Picture the surface this antibody covers: a stretch of loops rich in aromatic residues, beside helices that mix hydrophobic and charged side chains. It belongs to our target, a bacterial DUF4160 domain-containing protein, possibly just one domain of it.

The target sequence: MFRRVYNRDSGKVAENDNFNIYVYRHPLESGQEKWHVHFVRKSDGSDAKISLWDFSLMRPTSFDRDTIKAFIEWTYINRHFLRRKWVQHVLRPFFKSLGKWRKNES

The starting antibody Fv: VH: EVQLVESGGGLIQPGGSLRLSCAASGFDFEFQQSSWVRQAPGKGLEWVSVIIVGDLISYADSVKGRFTISRDNSKNTLYLQMSSLRAEDTAVYYCARPSPDLPEYWGQGTMVTVSS VL: DIQMTQSPFTLSASVGDRVTITCRASQSIDGDLNWYQQKPGKAPKLLIYAADILTSGVPSRFSGSESGTDFTLTISSLQPEDFATYYCQQGASRPQTFGQGTKVEIK

A model of the two together, with the target as the first chain:
Amino acid sequence: MFRRVYNRDSGKVAENDNFNIYVYRHPLESGQEKWHVHFVRKSDGSDAKISLWDFSLMRPTSFDRDTIKAFIEWTYINRHFLRRKWVQHVLRPFFKSLGKWRKNES
Amino acid sequence: EVQLVESGGGLIQPGGSLRLSCAASGFDFEFQQSSWVRQAPGKGLEWVSVIIVGDLISYADSVKGRFTISRDNSKNTLYLQMSSLRAEDTAVYYCARPSPDLPEYWGQGTMVTVSS
Amino acid sequence: DIQMTQSPFTLSASVGDRVTITCRASQSIDGDLNWYQQKPGKAPKLLIYAADILTSGVPSRFSGSESGTDFTLTISSLQPEDFATYYCQQGASRPQTFGQGTKVEIK
């Protein structure tokens, strides 16, 4: 069970006792923007990357199958919240005004 | 190399049943969203069904109660069980995993024709 | 179900033209709008997701925009390989629905 939070500086959007969940730009791949979230275990930093577009596991991970399934299910259930936070955080400097992006301001 | 290969299409009478298969190679379906999309001859695209993981399954209203999507992870194969077929189900059926990033995977399609 | 209304149904254009295709959703889809390209005899290809983000490898002459429930695909200078049918699709609500398509033909 995860509770929703939002730390604007780190991109943390949810957590529980064992995991932090982030929306942020992947540090090793620059360039194109991608809808995704990271599940990061607090104890050792192990990471799973789940797509916000199709909810697929994007890279191999060390987590067991039941844990990966739970991450995907939670991501799907919370997809509207996560996509909104991804836009706010990844496009952040100018998207406190999500209305600008959605209103096509010049 | 990644391939999606559909099979199981053919000619069937109204009210009949048919099972489509989509075998994947080069990636595992288990943690990947997988879809069936159909296109009637000369017509547009219609989303039919999607499976993400476990019981996260959705159907178009036009096929609900008649079609069942499933996946056998040990065979890396996606299925569409179709029953109570109607003439309007006549279409090419694509197995698909579209992606905003490369690679994007679509099969070549399998034709289902429902007529007397 | 969310209805996606595409216009025009058919569009005749010449190489080099600016082409605009529109799509209207029957209710808010929160920007979750995809554009697909399909050439005859081929499977569709995803061009744009999230209304205005190009997929990898798509030329910069393609762009998308959003205003409320109205969405636009623009090709700034039509190329020979762009003659195809284009579909919008909403991803916000199941069942995910396509527009009826816009065929872009050579004039």

Every structure and outcome here is computed, and none has been tested in the lab. Binder residues carry HC or LC, for heavy or light chain, and are numbered sequentially along each chain; residues without that label are the target's. Each round is compared with the template, our best design so far.

## Round 1: HC 33

We begin with HC Gln33Met, and predicted affinity falls. The glutamine rests against the target's Asp54, and its backbone hydrogen-bonds to Ser56. Methionine has a similar length but no amide, which may suit this polar spot less well. The model cannot place the variant reliably, so its contacts are unknown.

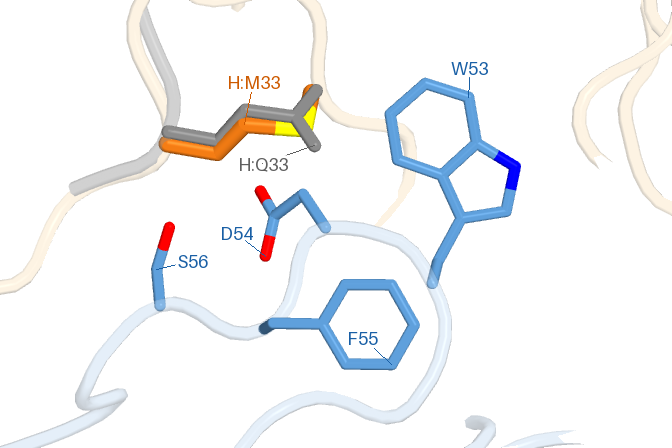
HC Gln33Met near Asp54 and Ser56, with the old side chain gray, the new one orange and target residues blue. These views use one predicted model apiece and draw its polar contacts as dashes; only those that persist from model to model count as bonds in the text.

## Round 2: LC 49

LC Tyr49Phe is expected to hurt a great deal. This framework tyrosine lies against the target's Trp53. Phenylalanine keeps the ring and drops only the hydroxyl, yet no dependable complex emerges. The hydroxyl seems to matter, although ring contact alone doesn't tell us why.

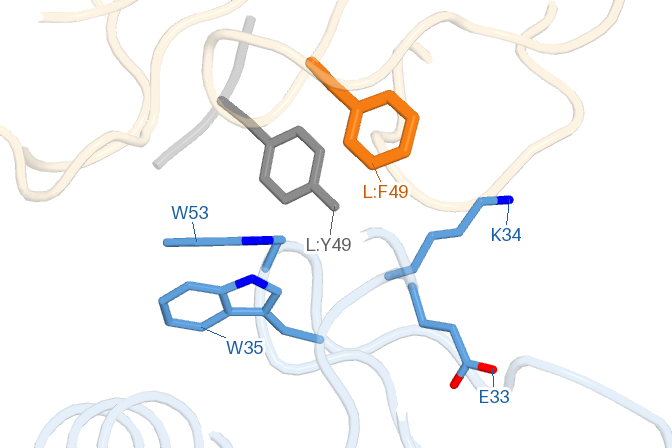
LC Tyr49Phe with Glu33, Trp35 and Trp53.

## Round 3: LC 34 and 49

With LC Asn34Lys + LC Tyr49Arg, predicted binding is sharply reduced. Both original residues touch Trp53, and the asparagine also hydrogen-bonds to it. Long, positive side chains may be awkward around that ring, but the placement is uncertain and we cannot separate the mutations.

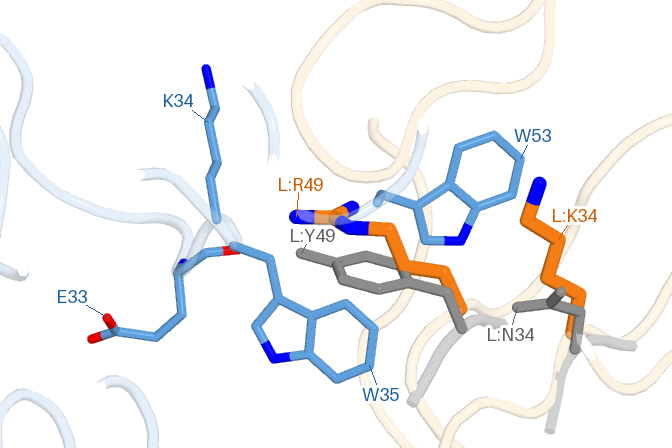
LC Asn34Lys + LC Tyr49Arg, overlaid on the template pose near Lys34, Trp35 and Trp53.

## Round 4: HC 99 and LC 49

HC Ser99Lys + LC Tyr49Phe is far less likely to bind, by the model. The serine only grazes Trp53, and we get no trustworthy view of the new contacts. The phenylalanine was damaging alone, so we learn little about the lysine.

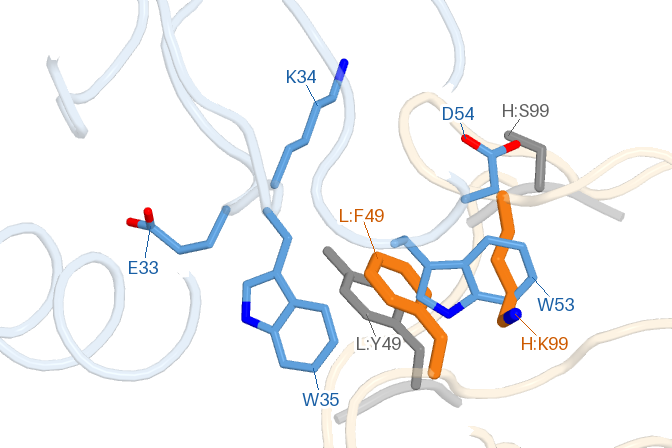
HC Ser99Lys + LC Tyr49Phe, overlaid on the template pose near Trp53 and Asp54.

## Round 5: HC 54 and LC 49

Next comes HC Gly54Ser + LC Tyr49Leu, predicted to be very harmful. The glycine just brushes Lys69, while leucine removes both ring and hydroxyl from beside Trp53. With no reliable structure, either could be responsible, though the loss fits our other tyrosine replacements.

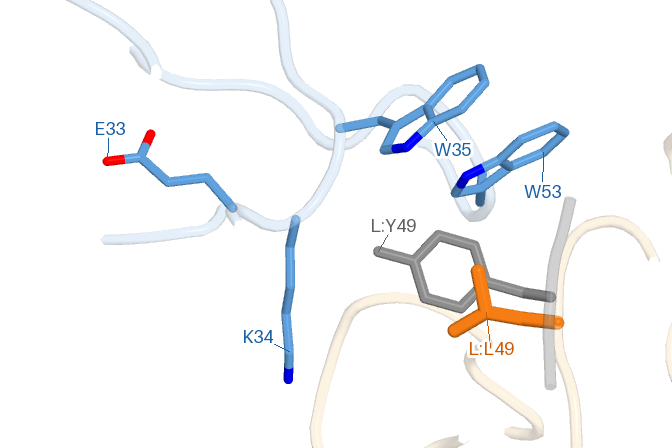
LC Tyr49Leu with Glu33, Trp35 and Trp53.

## Round 6: HC 30 and 98

Predicted affinity falls steeply with HC Glu30Leu + HC Pro98Phe. Leucine cannot make the glutamate's salt bridge to Arg65, and phenylalanine replaces a compact proline that sits against Trp53. Lost charge or added bulk could explain it; the model settles on no clear arrangement.

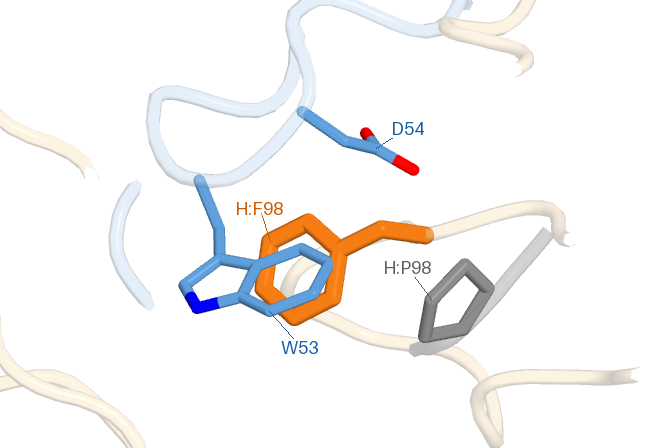
HC Pro98Phe, overlaid on the template pose near Trp53 and Asp54.

## Round 7: HC 98 and LC 31

HC Pro98Leu + LC Gly31Ile leaves predicted binding greatly reduced. The proline contacts Trp53, while the glycine has no consistent target partner. Both residue types have unusual backbone preferences, so either swap might reshape a loop. The resulting complex is too uncertain to read.

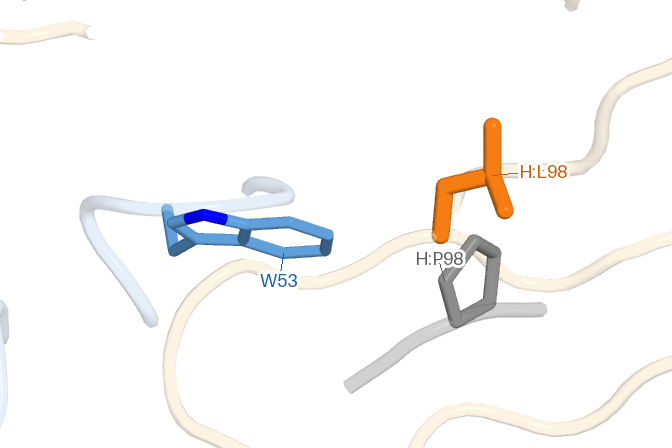
HC Pro98Leu, overlaid on the template pose beside Trp53.

## Round 8: HC 52 and 98

HC Ile52Pro + HC Pro98Ser is also expected to hurt badly. The isoleucine gives Phe55 and Tyr76 a hydrophobic partner. A proline there could distort CDR-H2, while serine could loosen CDR-H3 beside Trp53. Lacking a credible structure, we cannot divide the blame.

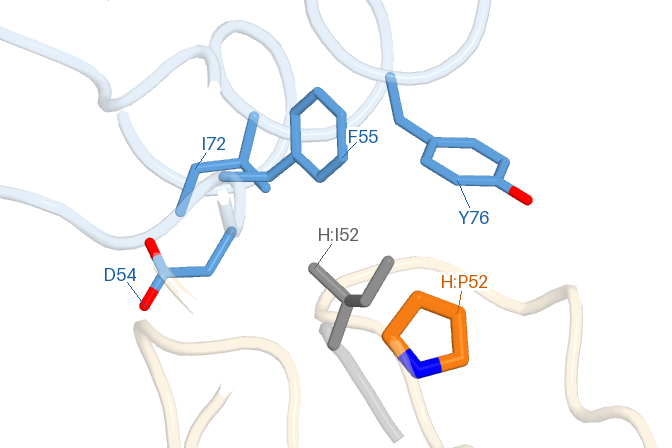
HC Ile52Pro, overlaid on the template pose near Phe55, Ile72 and Tyr76.

## Round 9: HC 32

After HC Gln32Val, the antibody is much less likely to bind, by the model. The glutamine hydrogen-bonds to Ser56 and to the backbone of Leu57. Valine is shorter and has no polar group to offer, a plausible reason why the model finds no convincing fit.

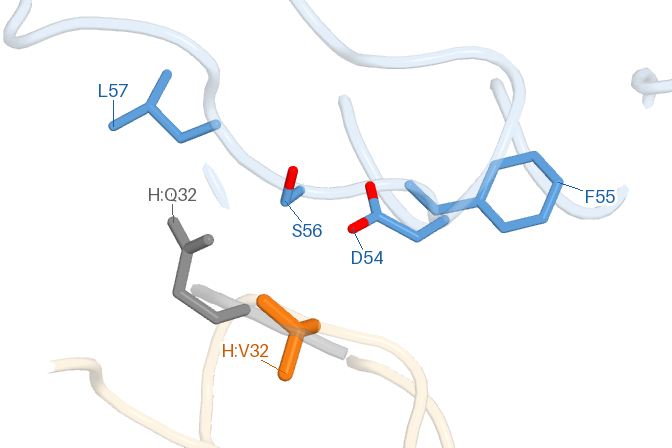
HC Gln32Val with Ser56 and Leu57.

## Round 10: LC 92

With LC Ala92Tyr, predicted affinity rises. Alanine hardly reaches His80, on the target's helical surface, whereas tyrosine settles against it. A broad aromatic ring suits a histidine neighbor, and that added contact probably explains the gain. This design becomes the template.

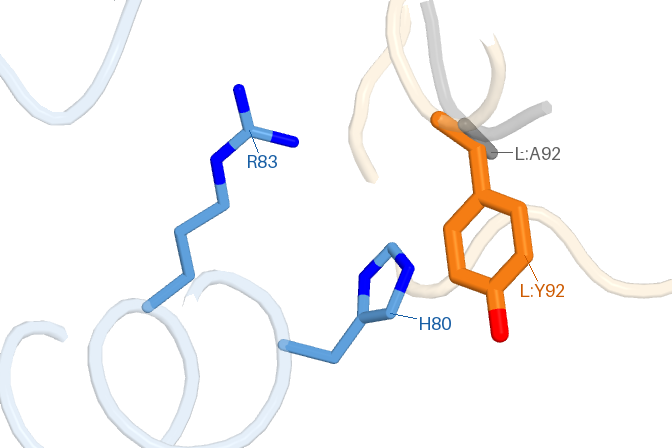
LC Ala92Tyr with His80 and Arg83.

## Round 11: HC 53 and LC 94

HC Val53Pro + LC Arg94His is predicted to be strongly harmful. The valine touches Lys69 and Ile72; proline keeps only Ile72. The histidine leans on Tyr76 and hydrogen-bonds to it, where arginine only skimmed Phe55 and Tyr76. The backbone of LC Tyr92 also gains a hydrogen bond to His80.

However, HC Phe31 loses Lys69, and LC Asp52 and LC Glu66 lose the template's salt bridges to Arg102. Those losses, or strain from the proline, may outweigh the new bonds.

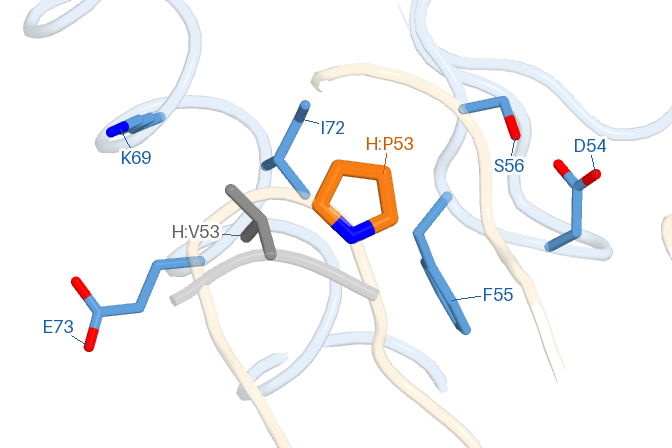
HC Val53Pro with Lys69, Ile72 and Glu73.

## Round 12: HC 33

On the current template, HC Gln33Met makes predicted affinity fall sharply. Once more we replace the glutamine that meets Asp54 and Ser56, and the binding geometry becomes uncertain. The preference for glutamine therefore holds in both backgrounds.

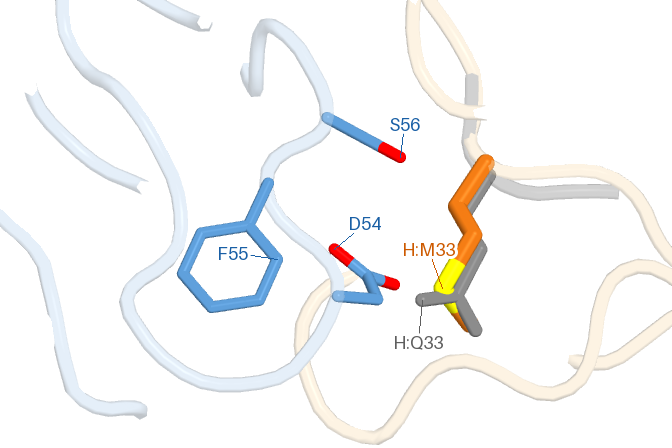
HC Gln33Met with Asp54, Phe55 and Ser56.

## Round 13: HC 98

Taken alone, HC Pro98Leu greatly reduces predicted binding. Leucine is hydrophobic too, yet the model can no longer dock the antibody with confidence. Proline's compact, rigid ring probably shapes CDR-H3 against Trp53, which would also fit the paired results with phenylalanine and serine.

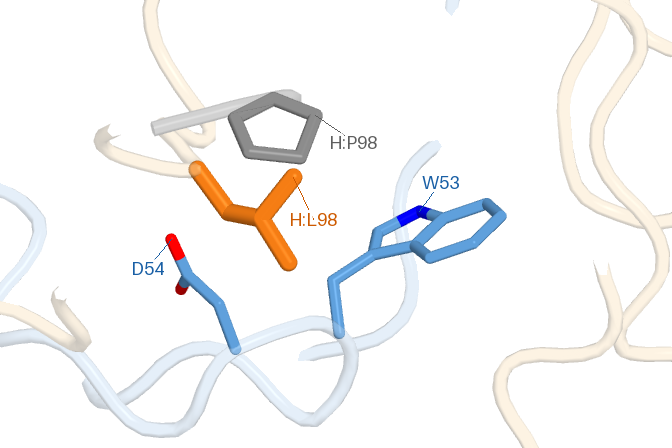
HC Pro98Leu with Trp53 and Asp54.

## Round 14: HC 31 and LC 52

HC Phe31Val + LC Asp52Tyr is expected to hurt. The phenylalanine spans Leu57, Arg65, Ile68, Lys69 and Ile72, with a backbone-to-backbone hydrogen bond to Leu57. Valine retains only Arg65 and Ile68. The new tyrosine trades a salt bridge to Arg102 for contact with Phe95 and Trp101, and LC Glu66 loses Arg102 as well.

Salt bridges appear from HC Asp28 to Arg65 and HC Glu30 to Lys69, but apparently don't compensate. The underfilled hydrophobic patch is a likely cost, though neither mutation is tested alone.

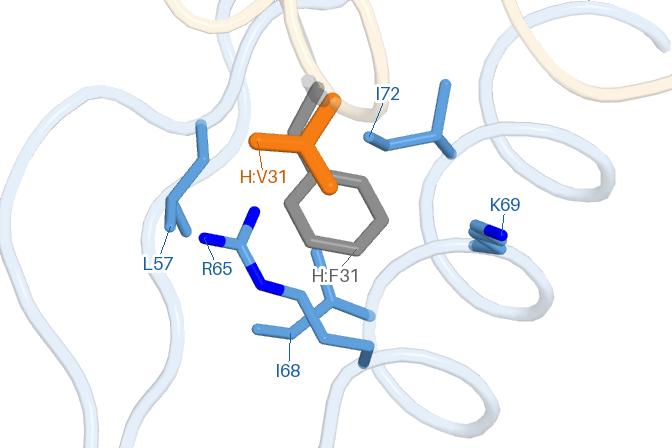
HC Phe31Val with Leu57, Arg65, Ile68, Lys69 and Ile72.

## Round 15: HC 100

Predicted binding is much reduced by HC Pro100Asp. This proline also rests against Trp53. Aspartate frees the backbone and brings a negative charge toward an aromatic face. Either might be disruptive, but there is no firm structure to check.

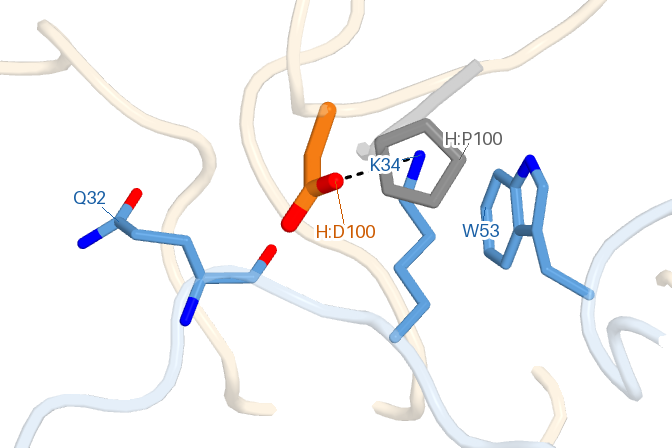
HC Pro100Asp with Gln32, Lys34 and Trp53.

## Round 16: HC 53 and 58

HC Val53Thr + HC Ser58Phe is predicted to be helpful. Threonine, shaped much like valine, keeps Lys69 and Ile72 and adds a hydrogen bond to Glu73. Phenylalanine reaches Tyr76, where serine had no lasting target contact.

HC Asp55 gains a salt bridge to Lys69, though it also nears the like-charged Glu73, and the salt bridges to Arg102 disappear. A closer fit along the helix plausibly outweighs these costs. The pair shares the credit, and both enter the template.

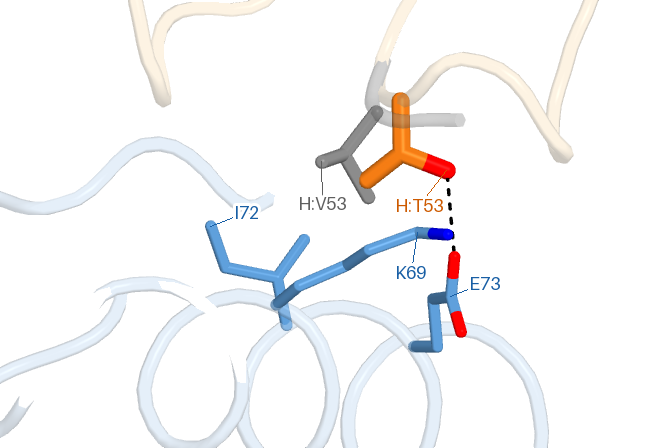
HC Val53Thr with Lys69, Ile72 and Glu73.

## Round 17: LC 54

With LC Leu54Tyr, predicted affinity falls a long way. The leucine has no regular contact with the target, and tyrosine only brushes Lys34. The contacts don't explain so large a loss.

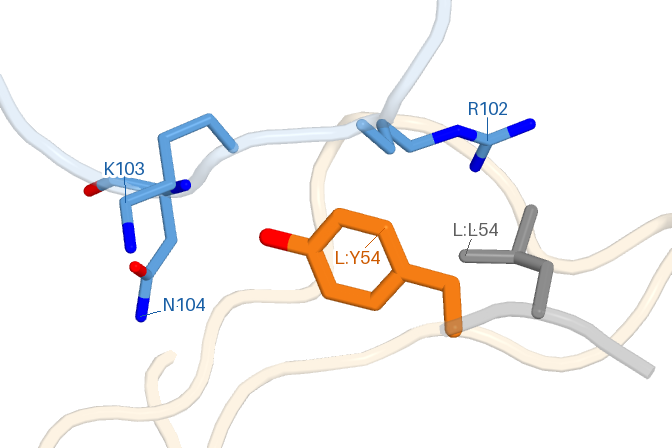
LC Leu54Tyr with Arg102, Lys103 and Asn104.

## What this target wants

The best design comes from round 16 and carries LC Ala92Tyr + HC Val53Thr + HC Ser58Phe. Its predicted binding is much improved over the start, with moderate confidence in the modelled interface.

Its sequence: VH: EVQLVESGGGLIQPGGSLRLSCAASGFDFEFQQSSWVRQAPGKGLEWVSVIITGDLIFYADSVKGRFTISRDNSKNTLYLQMSSLRAEDTAVYYCARPSPDLPEYWGQGTMVTVSS VL: DIQMTQSPFTLSASVGDRVTITCRASQSIDGDLNWYQQKPGKAPKLLIYAADILTSGVPSRFSGSESGTDFTLTISSLQPEDFATYYCQQGYSRPQTFGQGTKVEIK

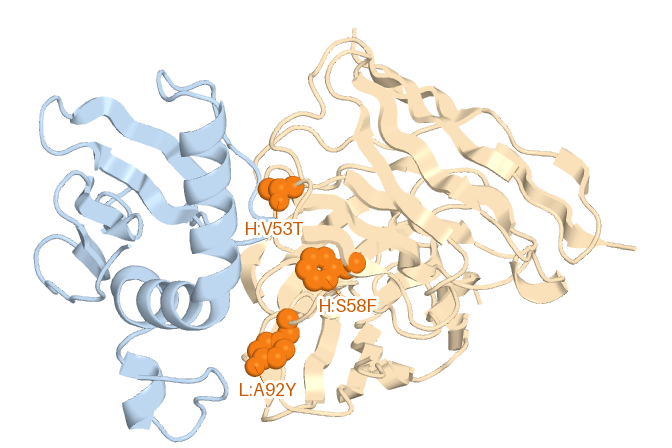
The whole final complex, with the target pale blue, the binder pale orange and side chains that differ from the start as orange spheres.

Around the target's loops, the predictions favor keeping the original fit. Trp53 is surrounded by compact HC Pro98 and HC Pro100, hydrogen-bonding LC Asn34, and LC Leu46 and LC Tyr49. In the final model, that tyrosine also hydrogen-bonds to the backbone of Glu33, a possible reason why phenylalanine cannot substitute. The stretch from Asp54 to Leu57 prefers the polar HC Gln32 and HC Gln33.

Along the helices, the predictions favor a large hydrophobic side chain at HC 31, isoleucine at HC 52 and an aromatic ring at LC 92 against His80. They also favor the pairing of a small hydroxyl-bearing residue at HC 53, facing Glu73, with an aromatic at HC 58, facing Tyr76. Acidic HC Glu30, HC Asp55, LC Asp32 and LC Asp30 meet Arg65, Lys69, Arg83 and Arg84, respectively.

Finally, the predictions argue against replacing the CDR-H3 prolines, stripping polar groups from HC 32, HC 33 or LC 49, and putting tyrosine at LC 54. New prolines in CDR-H2 also look risky, though they were only tried alongside other mutations.